Designing a minibinder against a putative pterin-4-alpha-carbinolamine dehydratase

A phenylalanine, with its flat, oily ring, stands out at this site on a putative pterin-4-alpha-carbinolamine dehydratase from Chloroflexota. It belongs to a helix that lies beside an exposed strand edge.

The target sequence: MKELLYKSEIEAALADLHGWHYMKGCIVKTVKTEGFLKAISFVNSVAKLSEDQSHHPQISINFSKVSLCVTTHDAGGITKKDIELARKIDHIKC

The starting design, a 77-residue minibinder: HNWLARKSYGGRSVFATVRGDKLTFYVHKGEVERESEEEASREALVVLTVTIPPDEEPREFARYVIDLNLRGLAALS

Computed backbone of the complex, before any changes:
């Protein structure tokens, strides 16, 4: 069973991360890369982390920008899994 | 919108459609026989959206992205 985080817990966790915002039941980040191939490379890195964590974001690529939306759909909100995935994503070099 | 491709990646089905300047991938668990976007989107485990550059032919671009073997598409489920 996954435990939903309260808004105050989410905001505290995001303070330790880089560029993540809480919006409409998701934590979101946009990463600007140096070009489309770099954006694809970044997405592949995110995908590998997601598989390793068995937890998956929604992803959008707009040219060189990658937008991520992370939430725990089965729980209906943000859990520690979302925060941990976001933390690992912050360590991807791009 | 157009139904461009069906591919199998690691035991998962990947479907791609084009609408305007957006390429959308739908990733499902297992092998799936689907004939409509509505069915694909309703059962999709993962959705990835990519903006198509204006100087790219949409079907060629879709194949190029698929051929990059985006493990993320298959792994995002």
């Amino acid at each position: 069973m996954k435990e939903l985080l309260y808004k105050s817990e989410i905001e505290a966790a995001l303070a330790d991360l880089h560029g993540w915002h809480y919006m409409k039941g998701c934590i979101v980040k946009t990463v600007k890369t140096e070009g489309f191939l770099k954006a694809i490379s970044f997405v592949n890195s995110v995908a590998k982390l997601s598989e390793d964590q068995s937890h998956h974001p929604q992803i959008s690529i707009n040219f060189s920008k990658v937008s991520l939306c992370v939430t725990t759909h089965d729980a209906g909100g943000i859990t520690k899994k979302d925060i941990e995935l976001a933390r690992k994503i912050d360590h991807i070099k791009c | 919108h157009n139904w461009l491709a069906r591919k199998s990646y690691g035991g998962r089905s990947v479907f791609a459609t084009v609408r305007g300047d957006k390429l959308t991938f739908y990733v499902h668990k297992g092998e799936v026989e689907r004939e409509s976007e509505e069915e694909a989107s309703r059962e999709a485990l993962v959705v990835l959206t990519v903006t198509i550059p204006p100087d790219e032919e949409p079907r060629e671009f879709a194949r190029y992205v698929i051929d990059l073997n985006l493990r993320g598409l298959a792994a995002l489920s």

All structures and binding outcomes here are computed from models of the complex, not measured. Every mutation is in the binder, and each trial is compared with the baseline, the best design up to that point.

Trial 1. Problem: What's T51A+P54R+A75E likely to do to binding? Solution: Likely diminish it sharply. The binder's T51, on strand 4, makes a backbone hydrogen bond to target I61 and rests against N62 and F63. Its loop residue P54 only grazes target F63, and A75, on helix 2, grazes target E51. The variant has no reliable pose, and the blame can't be divided. The starting design stays.

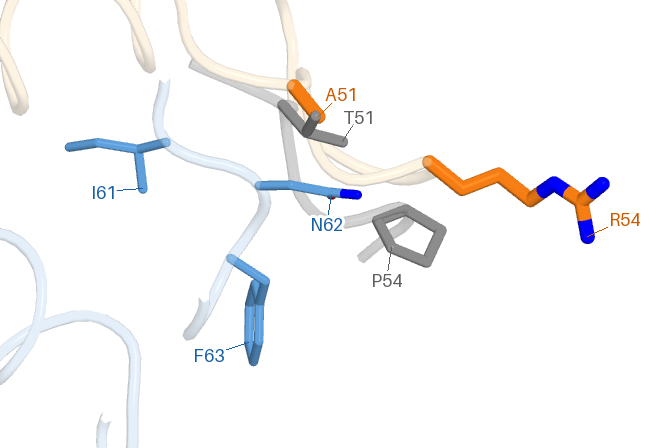
T51A and P54R near target I61, N62 and F63, with old side chains in gray, new ones in orange and target residues in blue. Only one of the repeated predictions is pictured each time, with dashes for its possible hydrogen bonds; some don't hold up in repeat predictions, and the text doesn't count them.

Trial 2. Problem: Does the F61G variant bind more tightly than the baseline? Solution: No, it is predicted to bind far less tightly. The binder's F61, on helix 2, lies against target F36. Glycine removes that ring and tends to loosen helices, and either could explain why the model finds no convincing pose.

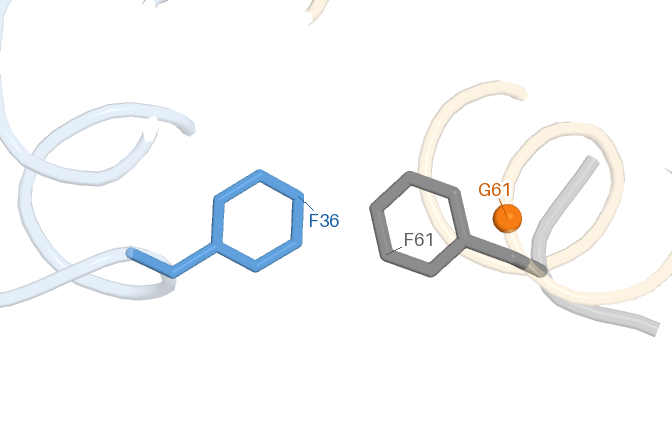
F61G beside target F36.

Trial 3. Problem: Is V50W neutral as far as binding goes? Solution: No, it's predicted to be detrimental. The binder's V50, on strand 4, nestles against target F36 and I61. With tryptophan the pose becomes uncertain, perhaps because the large ring crowds a space that valine already fits.

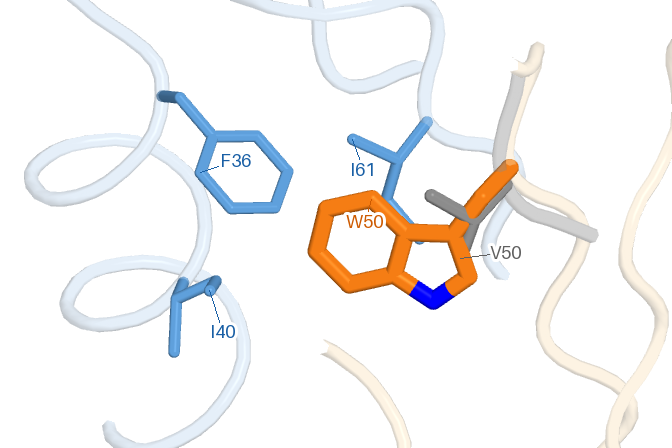
V50W among target F36, I40 and I61.

Trial 4. Problem: Could L70N weaken the interaction? Solution: Yes, it likely does. The binder's L70, on helix 2, has no steady contact with the target, so contacts don't explain the uncertain pose that follows. A polar asparagine may disturb the binder's own packing.

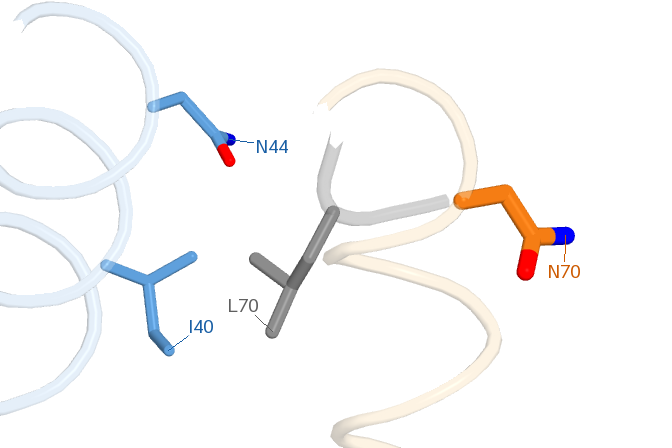
L70N with target I40 and N44.

Trial 5. Problem: Does N2D+Y9R+H28F impair binding? Solution: No, predicted binding stays about the same. These positions, in the opening loop, strand 1 and strand 3, make no lasting target contact before or after. Elsewhere, binder V46 meets target H56, binder L76 meets target K48, and binder V47 gains a backbone hydrogen bond to target I59. That brings no clear advantage, and the baseline stays.

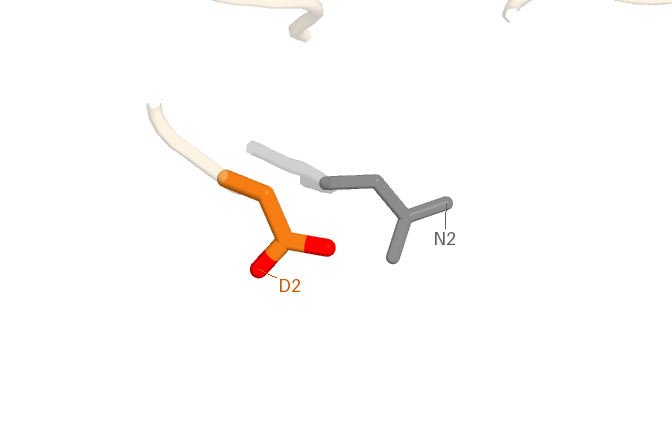
N2D, with no target residue close enough to draw.

Trial 6. Problem: What's V50M likely to do to binding? Solution: Likely diminish it. Methionine is hydrophobic like valine, yet the fit of this strand position against target F36 and I61 gives way to an uncertain pose. Together with V50W, this suggests that shape matters here as well as greasiness.

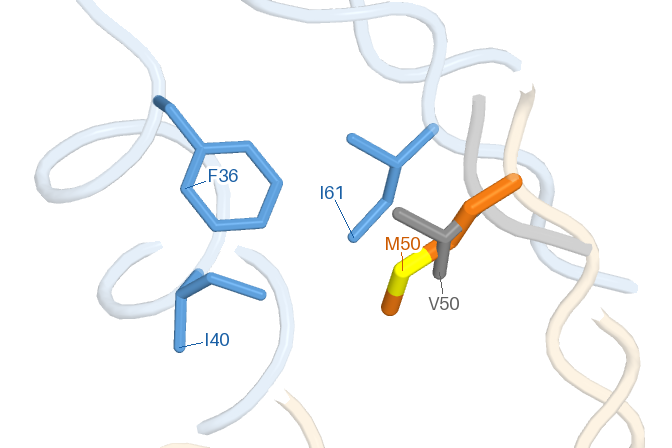
V50M among target F36, I40 and I61.

Trial 7. Problem: Does V50F+F61I+L76I bind more tightly than the baseline? Solution: No, far less tightly, the model predicts. In the baseline, binder V50 and F61 both touch target F36, while L76, at the end of helix 2, touches target A47. All stay hydrophobic but change shape, and no dependable pose emerges. Their separate effects are unknown.

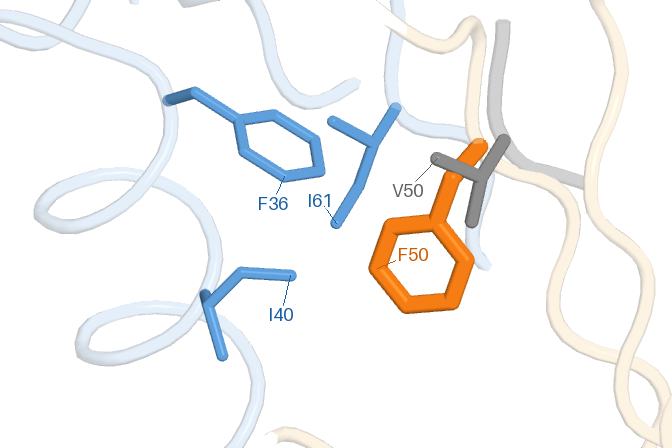
V50F among target F36, I40 and I61.

Trial 8. Problem: Is T51I+F61W+L76Y a neutral change? Solution: No, it's expected to be detrimental. The binder's T51 loses its hydroxyl beside target N62 and F63, and bulkier rings replace the side chains facing target F36 and A47. Crowding is plausible, but the pose is too uncertain to show where.

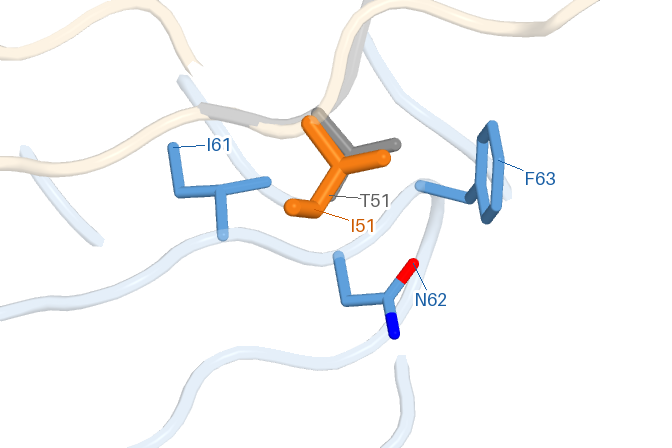
T51I near target I61, N62 and F63.

Trial 9. Problem: Could V50W+F61L+S77Y weaken the interaction? Solution: Yes, likely by a lot. Two of the binder's partners for target F36 change, along with its terminal S77, which has no steady target contact. No trustworthy pose results. V50W is already unfavorable alone, and the other mutations seem to add to the damage.

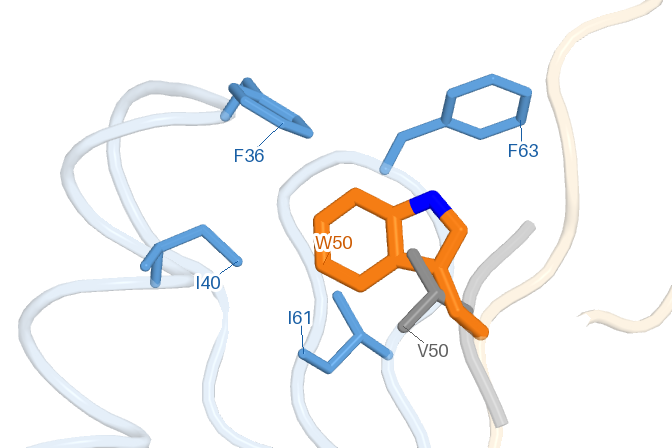
V50W with target F36, I40, I61 and F63.

Trial 10. Problem: Does H1M+N2S+Y9R impair binding? Solution: No, it improves predicted binding and becomes the baseline. These positions in the opening loop and strand 1 have no steady hold on the target in either design. Elsewhere, binder T49 now touches target S60, and binder L76 reaches target N44. The benefit appears indirect, and no single mutation can claim it.

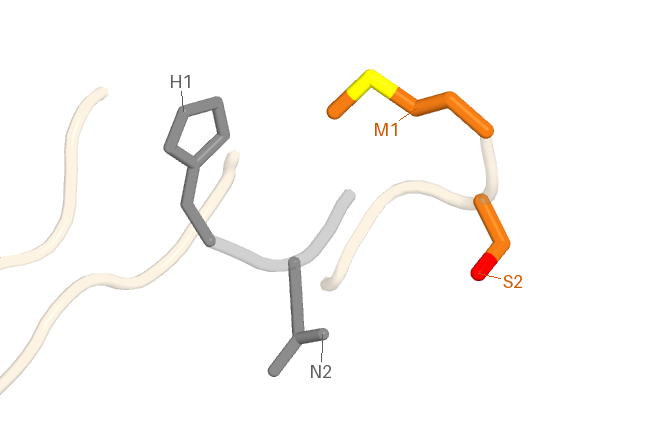
H1M and N2S, with the old binder laid onto the new pose and no target residue close enough to draw.

Trial 11. Problem: What's L45A+P53A+L68F likely to do to binding? Solution: Likely diminish it greatly. The binder's L45, on strand 4, leans on target E51, its loop residue P53 on target F63, and its helix 2 residue L68 on target L37 and I40. Trimming the first two and enlarging the third leaves no reliable pose and no identifiable culprit.

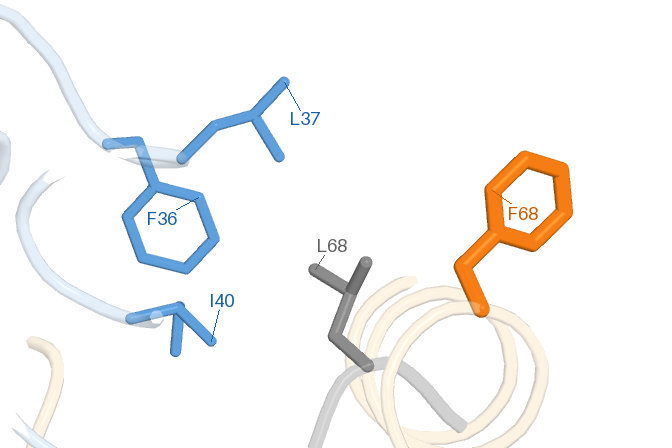
L68F near target F36, L37 and I40, with the variant laid onto the earlier design's pose.

Trial 12. Problem: Does the P53F variant bind more tightly than the baseline? Solution: No, it is expected to bind much less tightly. A ring might seem a good partner for target F63, but proline's contact there is replaced by an uncertain pose. Proline's rigidity may help shape the binder's loop after strand 4, a role neither phenylalanine nor alanine could fill.

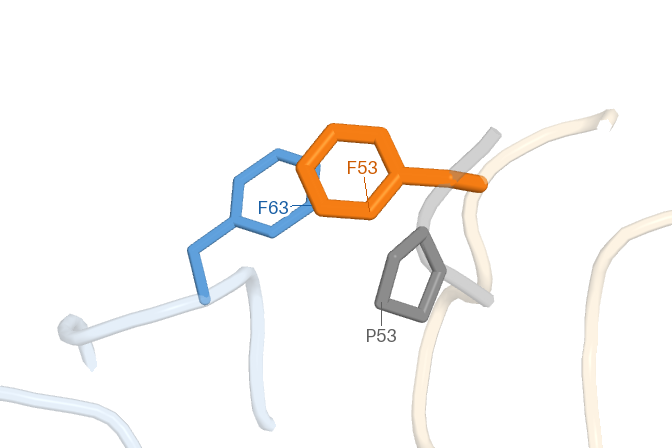
P53F beside target F63.

Trial 13. Problem: Is V46I neutral for binding? Solution: No, it's predicted to be strongly beneficial, and it is carried forward. The binder's V46, on strand 4, touches target I59. Isoleucine keeps that contact and also reaches A47 on the target's helix. Its extra carbon probably fills a small hydrophobic gap while preserving the branched shape that suits a strand.

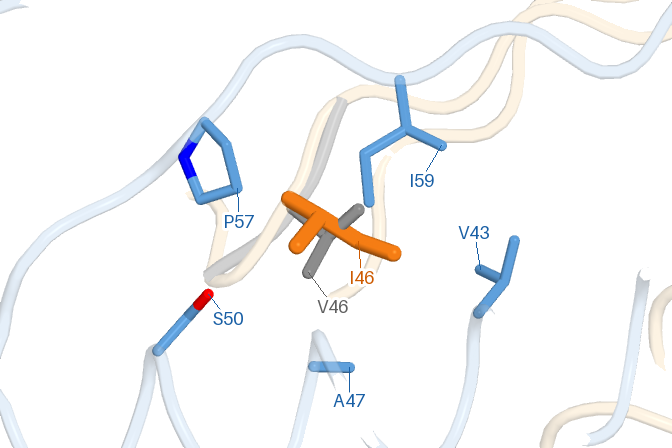
V46I among target V43, A47, S50, P57 and I59.

Trial 14. Problem: Could R19E weaken the interaction? Solution: Yes, it likely weakens it considerably. Neither residue at this strand 2 position makes steady target contact. Even so, binder L45 loses target E51, and binder L68 and L73 lose their backbone hydrogen bond and packing, respectively, with target N44. Reversing the charge may shift the binder, but the contacts don't show how.

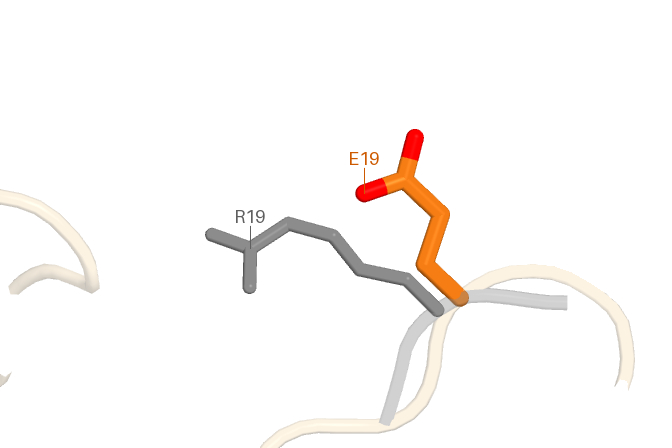
R19E, with no target residue close enough to draw.

Trial 15. Problem: Does L68F impair binding? Solution: Yes, predicted binding is badly impaired. The binder's L68 fits against target L37 and I40, and its backbone hydrogen-bonds to N44. Phenylalanine keeps none of this. Binder N69 and L73 also lose target N44, and binder L45 loses target E51. New contacts, from binder G72 to target N44 and binder I46 to target H56, don't compensate. The ring probably unseats helix 2.

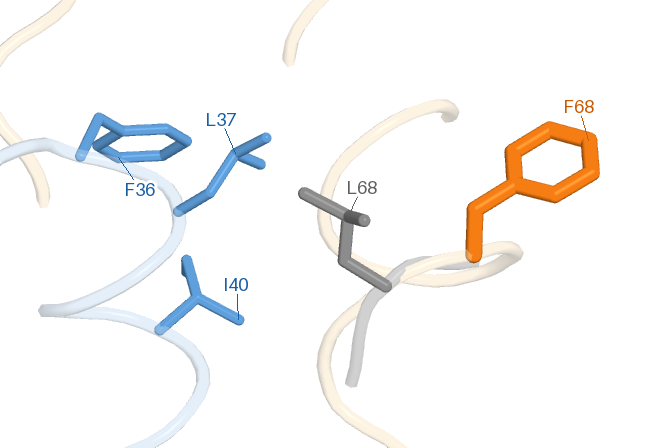
L68F near target F36, L37 and I40.

Trial 16. Problem: What's R12Y+V47I+N69Q likely to do to binding? Solution: Likely enhance it, so this becomes the baseline. On strand 2, tyrosine trades arginine's salt bridge with target E51 for hydrogen bonds to K48 and E51. On strand 4, binder I47 extends the backbone pairing from target I59 to P57. On helix 2, binder Q69 only brushes target I40 and N44, giving up asparagine's hydrogen bond to N44. Binder T51 also loses target F63. The new hydrogen bonds may outweigh these losses, though no mutation is tested alone.

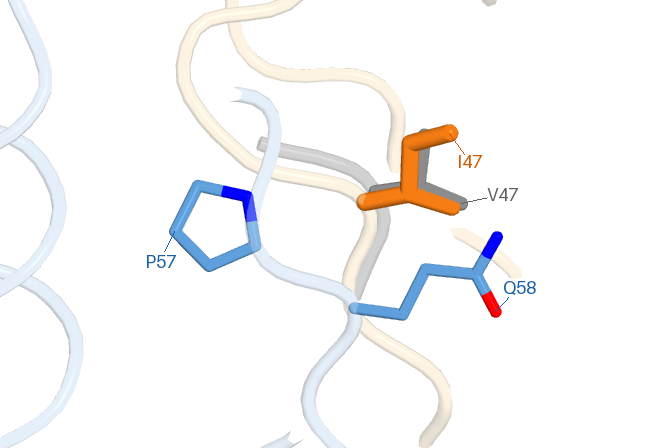
V47I beside target P57 and Q58.

Trial 17. Problem: Does K29R+L68V+L76F bind more tightly than the baseline? Solution: No, less tightly, by the prediction. On strand 3, arginine preserves lysine's salt bridge with target E51. Binder V68 still touches target L37 and I40 but loses the backbone hydrogen bond to N44, while binder Q69 gains one. Binder F76 adds target S45 to leucine's contacts with N44 and K48. With so much retained, the contacts don't clearly explain the decline.

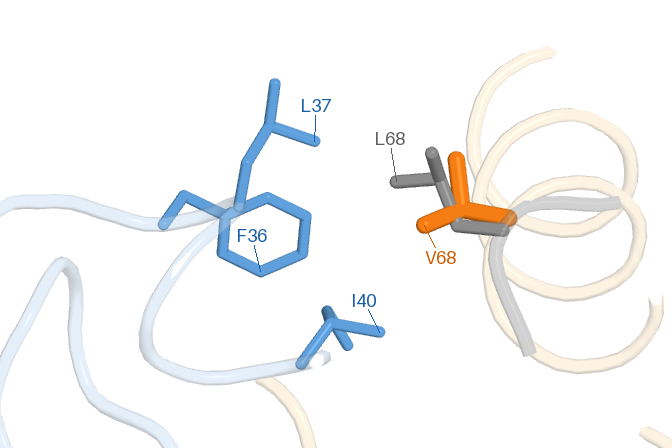
L68V near target F36, L37 and I40.

Trial 18. Problem: Is E43L+V50G+L76I a neutral change? Solution: No, it's predicted to be very detrimental. The binder's E43, on helix 1, only skims target H56, and its L76 lies against target N44 and K48. V50G removes the side chain that meets target F36 and I61, making it a plausible but unproven cause of the uncertain pose.

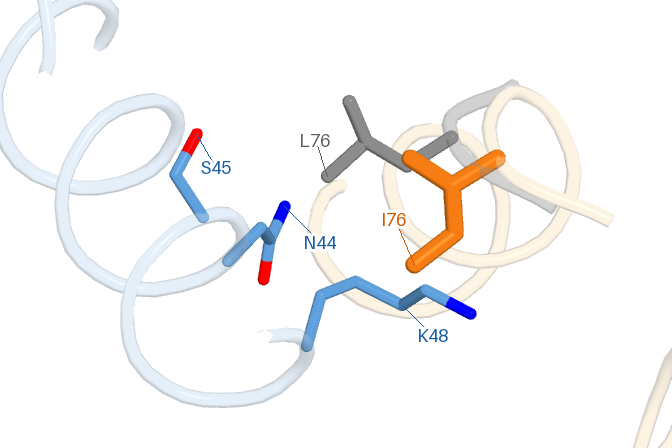
L76I near target N44, S45 and K48, with the variant laid onto the earlier design's pose.

Trial 19. Problem: Could R42W+L45I+I46R weaken the interaction? Solution: Yes, likely severely. On helix 1, binder W42 loses arginine's glancing contact with target H56, and binder I45 shifts from target E51 to H56. Binder R46 leaves target A47, P57 and I59 to touch V43 and hydrogen-bond with N44. Binder T51 regains target F63, but Y12 loses its hydrogen bonds and K29 its packing against target E51. A long, charged side chain probably suits the hydrophobic niche at position 46 poorly, though it isn't tested alone.

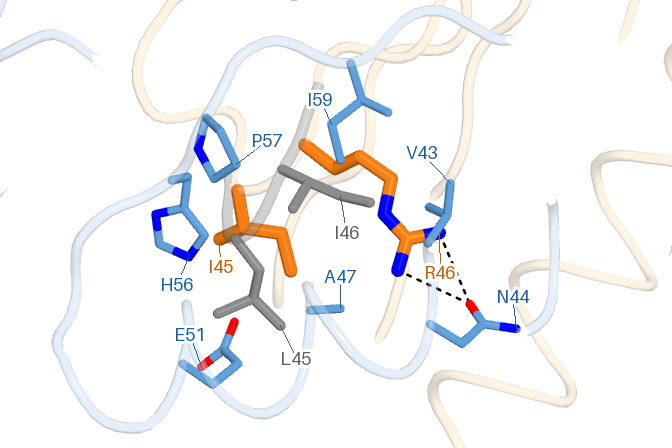
I46R and L45I among target V43, N44, A47, E51, H56, P57 and I59.

The best design is the one from trial 16, which carries H1M+N2S+Y9R+R12Y+V46I+V47I+N69Q. Its modelled interface is confident, and its predicted binding is far better than the starting design's.

The final sequence: MSWLARKSRGGYSVFATVRGDKLTFYVHKGEVERESEEEASREALIILTVTIPPDEEPREFARYVIDLQLRGLAALS

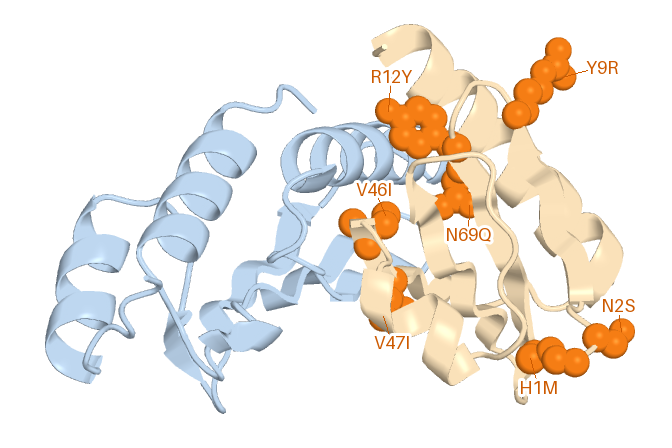
The final complex, with the target in pale blue, the binder in pale orange and side chains that differ from the start as orange spheres.

So what does this target want? The predictions favor a binder strand that pairs with the target's edge, with backbone hydrogen bonds from binder I47, T49 and T51 to target P57, I59 and I61. Between those positions they favor well-fitted aliphatic side chains: isoleucine at 46 against target A47, P57 and I59, leucine at 48 against V43, I59 and I61, and valine at 50 against F36 and I61.

On helix 2, they favor binder F61 and V65 around target F36, leucine at 68 against target L37 and I40, and leucines at 73 and 76 along target N44 and K48. At the polar end, binder Y12 hydrogen-bonds with target K48 and E51, and binder K29 supplies a positive charge for E51.

The models argue against resizing binder V50, stripping the ring from F61, or putting phenylalanine at 53 or 68. They also disfavor R19E and L70N, so even a position with no steady target contact should not be assumed free to change.